# Substitutions in a nanobody designed against a polymerase beta nucleotidyltransferase domain-containing protein

Target sequence: MHLSEECKKKIVDFLREKFKPKFIYLFGSFAKGEGREDSDIDLAIYTDEVIGPYDLFLAANLLSFEVKRDVQIVHLKDTTTVFAAQIVGTREVLYCEDEQQMAYYNIRALKDYAKLNEERKMILDAIERDGKIYG

Starting nanobody (VHH) sequence: EVQLVESGGGLVQPGGSLRLSCTASGMLSSDNSMGWYRQAPGNQRELAATIVTNGEILYADSVKGRFTISRDKNTVYLQMNSLKPEDTAVYYCHLKQLLYANMPIKYWGQGTQVTVSS

The predicted pose of the binder on its target:
Amino acid sequence: MHLSEECKKKIVDFLREKFKPKFIYLFGSFAKGEGREDSDIDLAIYTDEVIGPYDLFLAANLLSFEVKRDVQIVHLKDTTTVFAAQIVGTREVLYCEDEQQMAYYNIRALKDYAKLNEERKMILDAIERDGKIYG
Amino acid sequence: EVQLVESGGGLVQPGGSLRLSCTASGMLSSDNSMGWYRQAPGNQRELAATIVTNGEILYADSVKGRFTISRDKNTVYLQMNSLKPEDTAVYYCHLKQLLYANMPIKYWGQGTQVTVSS
């Protein structure tokens, strides 16, 4: 199932008031249209301002009561390379006020992931070639 | 690993009271929330009450004024007063804690039955 447009509007309005994000992604099961009655709402936001992880945690708890589902919120500047790529690759864009900055972020996230995979491949190939045991 | 142990459920008449408790075993992060969801037969699990480590408390509208959540370290309490038949449900202790990479980890208790029946 997908989130309703009413639910998406509540989410966007809440997050814009709280954090003034440049853009907001939905990801996870609802972004894939695979949401269930007990599925969480997984959200990612981007802003140039510094936001502590506790502020996101508190906002997620508040929003959960508004939308009557568990909500999780991450800041895209603070995610790992692997997680950022997963979010970008599965995203639904809920809100965007700066299309160029969003495009730059998405390209950078996928580029960093591709570089990470290239580096890991070289290490794994070297291990295989040299016959070293890691145990 | 964190485990949650609930207690305090039971059978009570309408208008009665019960007190639930839930203790989290293990090391908790400094940023977490504890609380209860409840699930009546045939219904979705609903968030009833939560308390965050900063002391902020949230209640569902259906329980405001009748339920009081409080916390002492790793133990959370739910005082349920003026109980109604519609409060009949399995109550699940819930812990959500903030760890590395800013994705919270969630834990569930086994549930404790609350039955309000005349």
């Amino acid at each position: 199932m997908h989130l309703s447009e009413e639910c998406k509007k509540k989410i966007v309005d809440f997050l814009r008031e709280k954090f003034k994000p440049k853009f907001i992604y939905l990801f996870g099961s609802f972004a894939k249209g695979e949401g269930r009655e007990d599925s969480d709402i997984d959200l990612a936001i981007y802003t140039d301002e510094v936001i502590g992880p506790y502020d996101l945690f508190l906002a997620a708890n508040l929003l959960s009561f508004e939308v009557k589902r568990d909500v999780q919120i991450v800041h895209l500047k603070d995610t790992t390379t692997v997680f950022a790529a997963q979010i970008v690759g599965t995203r639904e864009v809920l809100y965007c006020e700066d299309e160029q900055q969003m495009a730059y972020y998405n390209i950078r996230a996928l580029k960093d992931y591709a570089k990470l995979n290239e580096e890991r491949k070289m290490i794994l190939d070297a291990i295989e070639r040299d016959g070293k045991i890691y145990g | 690993e964190v485990q949650l142990v609930e207690s305090g459920g039971g059978l009570v008449q309408p208008g009665g009271s019960l007190r639930l408790s839930c203790t989290a075993s293990g090391m908790l992060s400094s940023d977490n929330s504890m609380g209860w969801y409840r699930q009546a037969p045939g219904n979705q699990r609903e968030l009833a009450a939560t308390i965050v480590t900063n002391g902020e408390i949230l209640y569902a509208d259906s329980v405001k004024g009748r339920f009081t959540i409080s916390r002492d370290k790793n133990t959370v309490y739910l005082q349920m007063n003026s109980l109604k038949p519609e409060d009949t449900a399995v109550y699940y202790c819930h812990l959500k804690q903030l760890l590395y990479a800013n994705m919270p980890i969630k834990y569930w208790g086994q549930g404790t039955q609350v039955t309000v029946s005349s």

The site on this nucleotidyltransferase domain-containing protein centres on a helical face bearing Tyr54, Phe57, Asn61, Leu62 and Phe65. Beside it lie a strand carrying Gln72 and Val74, and acidic loop residues, including Asp40 and Asp70. The nanobody's CDR1 and CDR2 meet the helix, while CDR3 extends from the helix to the strand and loops.

Numbering is sequential along each chain, not by an antibody scheme, and substitutions always refer to the binder. All structures and outcomes here come from computation, not measurement. Each variant is compared with the working design, the best so far.

## Pro104→Val

After Pro104→Val in CDR3, the binder is predicted to bind as before. Valine packs against target Phe57 as proline does, although neighbouring Met103 loses target Phe27, Gln72 and Phe83. Either compact nonpolar residue seems acceptable, and the working design is unchanged.

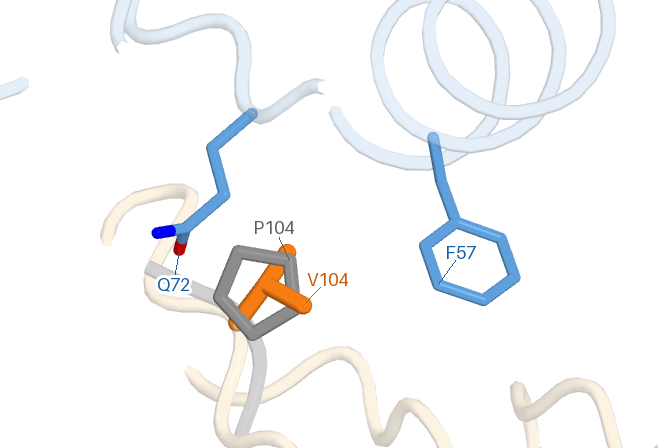
Pro104→Val beside target Phe57 and Gln72, with the old side chain gray, the new one orange and target residues blue. Throughout, dashed lines are the polar contacts of just the one model drawn; a bond that most other predictions lack is treated as absent in the text.

## Met103→Tyr

In the Met103→Tyr variant, predicted recognition of the target matches that of the working design. Tyrosine at this CDR3 position keeps target Gln72 and Val74, gives up Phe27 and Phe83, and hydrogen-bonds to Asp42. The polar gain may offset the lost packing. Methionine stays.

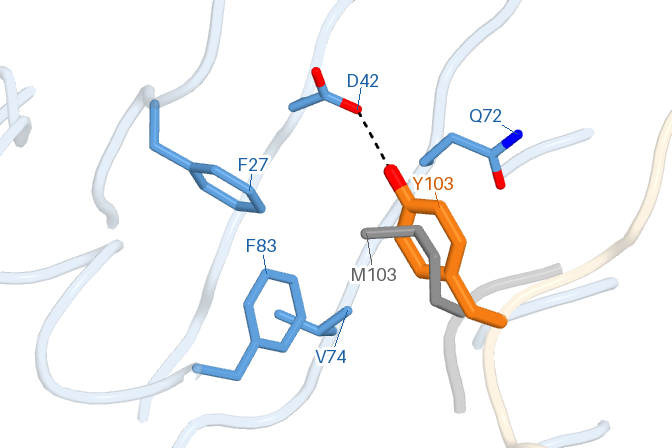
Met103→Tyr with target Phe27, Asp42, Gln72, Val74 and Phe83.

## Ser33→Thr + Leu58→Ile + Tyr59→Pro

If these substitutions are made, the binder is expected to bind worse, and no reliable pose emerges. In the working design, CDR1 Ser33 packs on target Phe57, CDR2 Leu58 covers target Asn61, Leu62 and Phe65, and Tyr59 grazes Phe65. Added β-branching or proline's constrained backbone could disturb this surface, but the effects cannot be separated. None is kept.

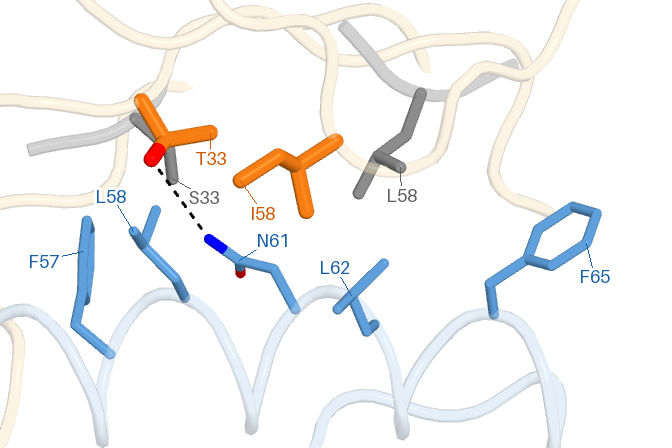
Leu58→Ile and Ser33→Thr with target Phe57, Leu58, Asn61, Leu62 and Phe65.

## Leu58→Trp + Met103→Tyr + Lys106→Arg

After these substitutions, predicted binding is about the same. Trp58 retains target Leu62 and Phe65 but not Asn61, and Tyr103 rests on Val74 and Phe83. In CDR3, Arg106 preserves lysine's salt bridges to target Asp40 and Asp70 and adds Asp42. Larger side chains thus appear to fit without net benefit, and the set is not adopted.

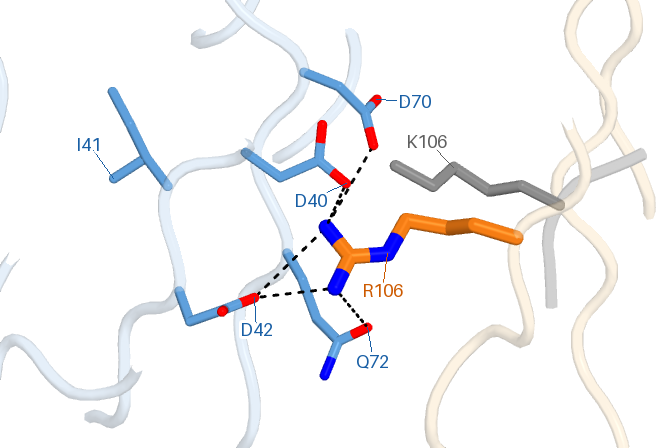
Lys106→Arg with target Asp40, Ile41, Asp42, Asp70 and Gln72.

## Val52→Leu

In the Val52→Leu variant, modelled recognition is level with the working design. This CDR2 side chain shifts from target Tyr54 and Phe57 to target Leu58, Asn61 and Leu62. Binder Thr53 takes over the vacated aromatic rings, while binder Asn54 loses its hydrogen bond to Tyr54. The exchange looks even, and valine remains.

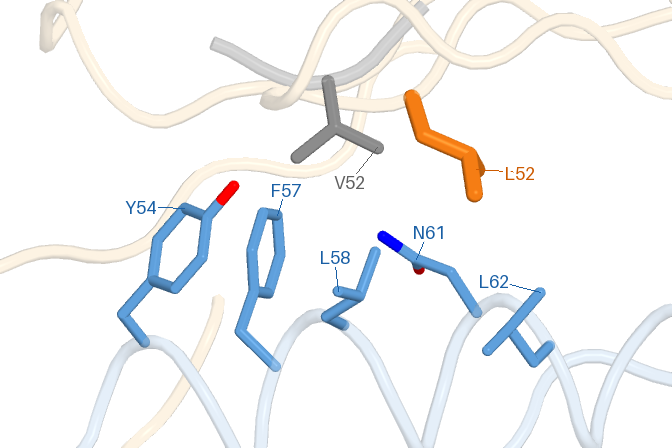
Val52→Leu with target Tyr54, Phe57, Leu58, Asn61 and Leu62.

## Met103→Pro

If Met103→Pro is made, the binder is predicted to bind equally well. Proline keeps target Val74 and Phe83 but loses Phe27 and Gln72, while binder Leu98 and Tyr100 gain packing on target Tyr54 and Pro53, respectively. Position 103 appears tolerant of quite different shapes. The working design stands.

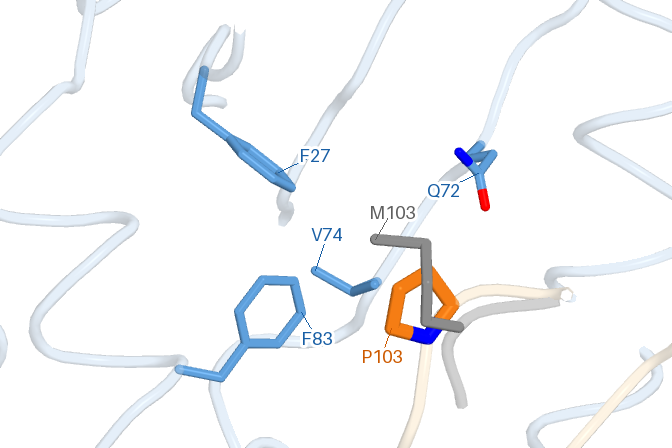
Met103→Pro with target Phe27, Gln72, Val74 and Phe83.

## Val52→Leu + Thr53→Trp

After this CDR2 pair, the binder is predicted to bind more loosely, with no dependable pose. Val52 normally packs on target Tyr54 and Phe57, and Thr53 has no stable contact. Since Leu52 alone is neutral, tryptophan is implicated, at least in this pairing. Leu52 brings position 53 against those rings, where an indole may not fit. Both are discarded.

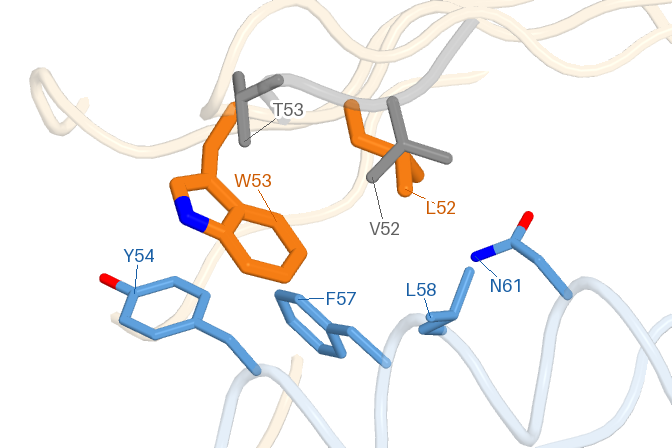
Val52→Leu and Thr53→Trp with target Tyr54, Phe57, Leu58 and Asn61.

## Lys106→His

In the Lys106→His variant, predicted recognition is poorer, and the binder cannot be placed with confidence. Histidine is shorter than lysine and mostly uncharged at neutral pH, so it probably cannot sustain the salt bridges to target Asp40 and Asp70. Lysine is retained.

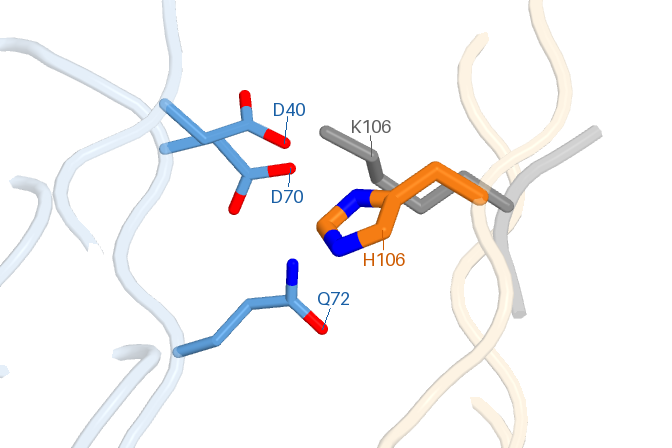
Lys106→His with target Asp40, Asp70 and Gln72.

## Asn32→Asp + Pro104→Ile + Lys106→Leu

If these substitutions are made, the binder is expected to bind far worse, again without a reliable pose. In the working design, CDR1 Asn32 only brushes target Phe57, and Pro104 packs on it. Leu106 cannot form lysine's salt bridges, a plausible cause given the histidine result, although the other substitutions may contribute. The set is dropped.

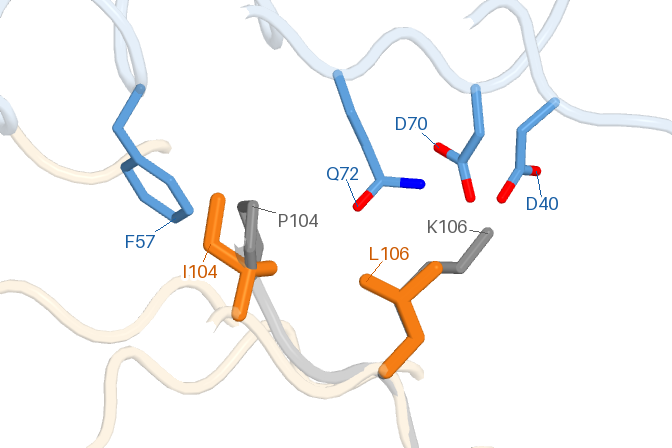
Lys106→Leu and Pro104→Ile, overlaid on the earlier design's pose, with target Asp40, Phe57, Asp70 and Gln72.

## Asp31→Glu + Ile57→Gln

After Asp31→Glu + Ile57→Gln, the binder is predicted to bind far more tightly. Glu31 in CDR1 packs on target Tyr54 as aspartate does, and CDR2 position 57 has no steady contact before or after. Elsewhere, binder Ser33 gains a hydrogen bond to target Asn61, framework Leu47 reaches Ser64, and Met103 leaves Phe27. These small shifts do not readily explain so large a gain, and neither substitution can be credited alone. This variant becomes the working design.

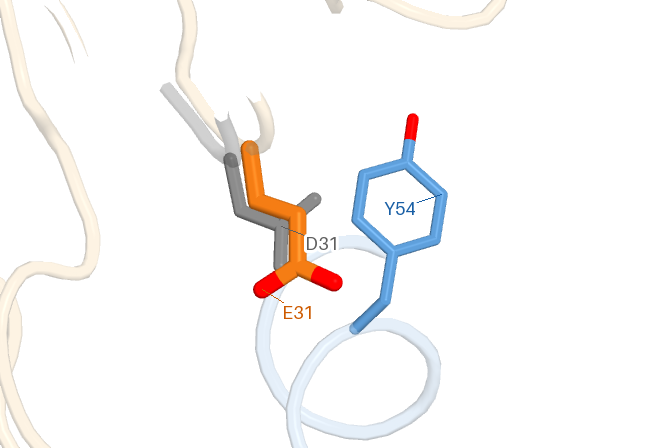
Asp31→Glu beside target Tyr54.

## Asn54→Gly

In the Asn54→Gly variant, predicted recognition improves on the working design. This CDR2 residue loses its packing on target Tyr54 but keeps its hydrogen bond, which uses the backbone. Binder Glu56 now also hydrogen-bonds to Tyr54 and packs on target Leu58. Glycine may give the loop room or flexibility to settle against the helix, and it is carried forward.

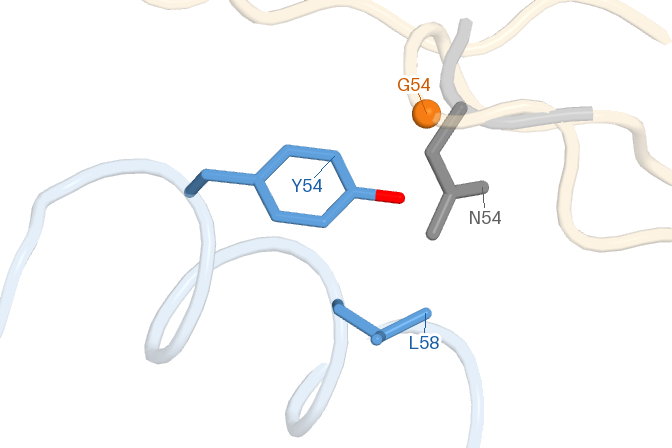
Asn54→Gly with target Tyr54 and Leu58.

## Asn32→Val + Thr53→Met

If this pair is introduced, the binder is expected to bind far worse. Position 32 still only skims target Phe57. Met53 packs on target Tyr54, which threonine hardly touches, but Tyr54 loses its packing with binder Glu31 and its hydrogen bonds to Gly54 and Glu56. Methionine may displace better interactions, though Val32 could share responsibility. Neither is kept.

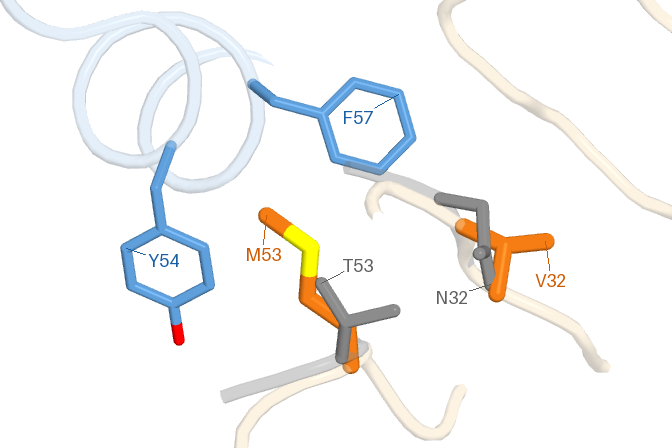
Thr53→Met and Asn32→Val with target Tyr54 and Phe57.

## Asn102→Thr + Lys106→Arg

After these CDR3 substitutions, predicted binding is much looser. Position 102 trades glancing contacts with target Ile73, Val74 and Asp78 for one with Phe83. Arg106 bridges to Asp40 and Asp42 but not Asp70, which instead hydrogen-bonds to framework Tyr37. Binder Ser33, Gln44 and Leu47 lose target Asn61, Glu37 and Ser64, respectively. Arginine is tolerated in the earlier variant, where it keeps Asp70, so Thr102 or the altered context may be responsible. The pair is set aside.

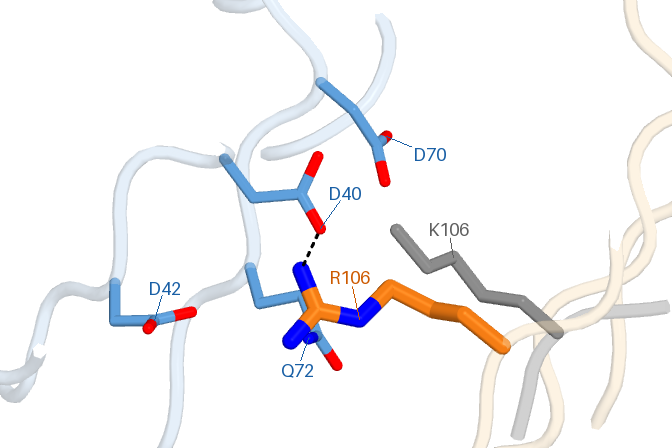
Lys106→Arg with target Asp40, Asp42, Asp70 and Gln72.

## Pro104→Val in the Glu31, Gly54, Gln57 background

In this variant, predicted recognition equals that of the working design. Valine reproduces proline's packing on target Phe57 and Gln72, while binder Met103 loses Gln72 and Phe83. Valine alone is again neutral and is not adopted.

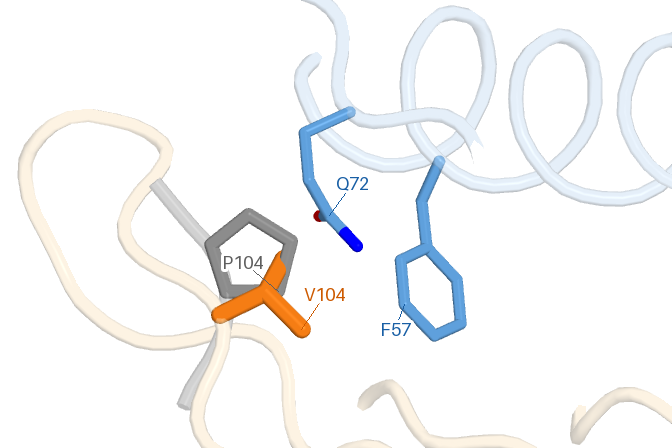
Pro104→Val with target Phe57 and Gln72.

## Glu56→Leu + Asn102→Gly + Pro104→Val

If these substitutions are made together, the binder is predicted to bind better. Binder Leu56 forfeits glutamate's hydrogen bond to target Tyr54 and only grazes target Leu58 and Leu62. The backbone bond to Tyr54 passes from binder Gly54 to Thr53, and Lys96 replaces Ser33 as the hydrogen-bond partner of target Asn61.

Gly102 lies lightly against the target's helix and strand, and Val104 adds a backbone hydrogen bond to target Gln72. Unlike proline, valine has an amide hydrogen to donate, and glycine may let CDR3 adjust to use it. This remains an inference, since valine alone neither forms that bond nor helps. All three are carried forward.

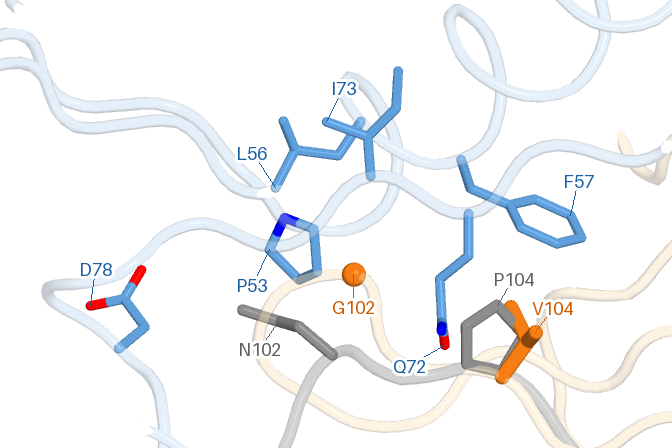
Asn102→Gly and Pro104→Val with target Pro53, Leu56, Phe57, Gln72, Ile73 and Asp78.

## Leu58→Gly + Leu99→Ser

After Leu58→Gly + Leu99→Ser, the binder is predicted to bind far more loosely. Gly58 gives up leucine's packing on target Asn61, Leu62 and Phe65, leaving only a faint touch on Phe65. In CDR3, Ser99 loses a marginal contact with target Pro53, Tyr100 leaves Thr80, and Ala101 loses both Asp78 and its backbone hydrogen bond with His75. Stripped nonpolar packing and a loosened CDR3 could both contribute. The working design is unchanged.

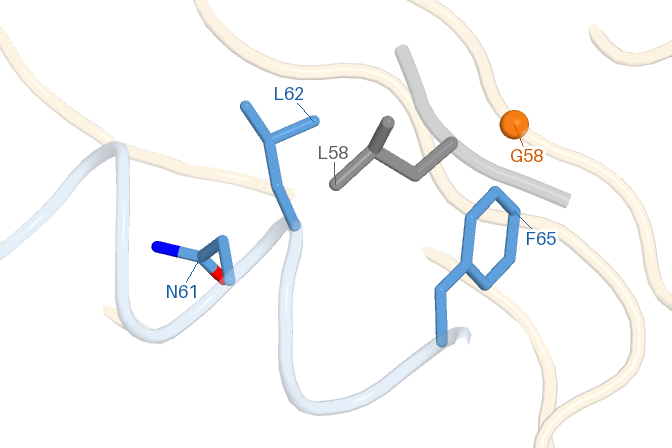
Leu58→Gly with target Asn61, Leu62 and Phe65.

## The resulting design

The best design carries Asp31→Glu + Asn54→Gly + Glu56→Leu + Ile57→Gln + Asn102→Gly + Pro104→Val. It is predicted to bind far better than the starting nanobody, with a confidently modelled interface.

Final sequence: EVQLVESGGGLVQPGGSLRLSCTASGMLSSENSMGWYRQAPGNQRELAATIVTGGLQLYADSVKGRFTISRDKNTVYLQMNSLKPEDTAVYYCHLKQLLYAGMVIKYWGQGTQVTVSS

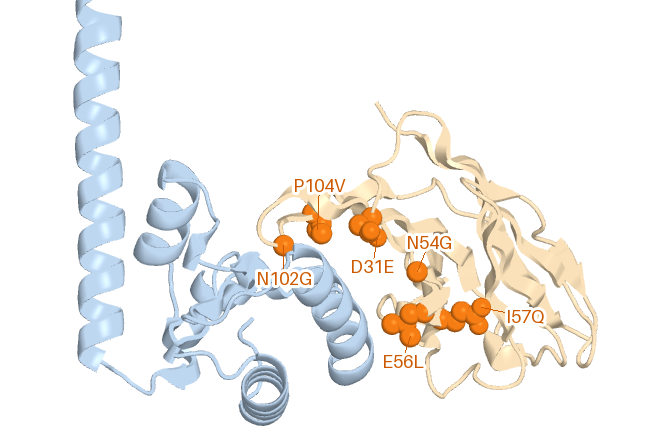
The final complex, with the target pale blue, the binder pale orange and side chains that differ from the start as orange spheres.

## What the predictions favor

On the target's helix, the predictions favor nonpolar packing: binder Val52, Leu98 and Val104 around Phe57, and Leu47 and a substantial hydrophobic residue at 58 over Phe65. Target Tyr54 is best served by a compact CDR2 that offers a backbone hydrogen bond, with Thr53 and Gly54. Glu31 also packs there, and its pairing with Gln57 gives a large but unexplained predicted gain.

The acidic loops favor long cationic side chains, with binder Lys96 meeting target Asp70 and Lys106 bridging Asp40 and Asp70. In the best model, CDR3 also makes backbone hydrogen bonds to target Gln72 and His75, through Val104 and Ala101 on either side of Gly102. Position 103 is comparatively permissive.

The predictions argue against losing the positive charge at binder position 106. Bulky residues at 53 and glycine at 58 also look unfavorable, although both appear only alongside other substitutions.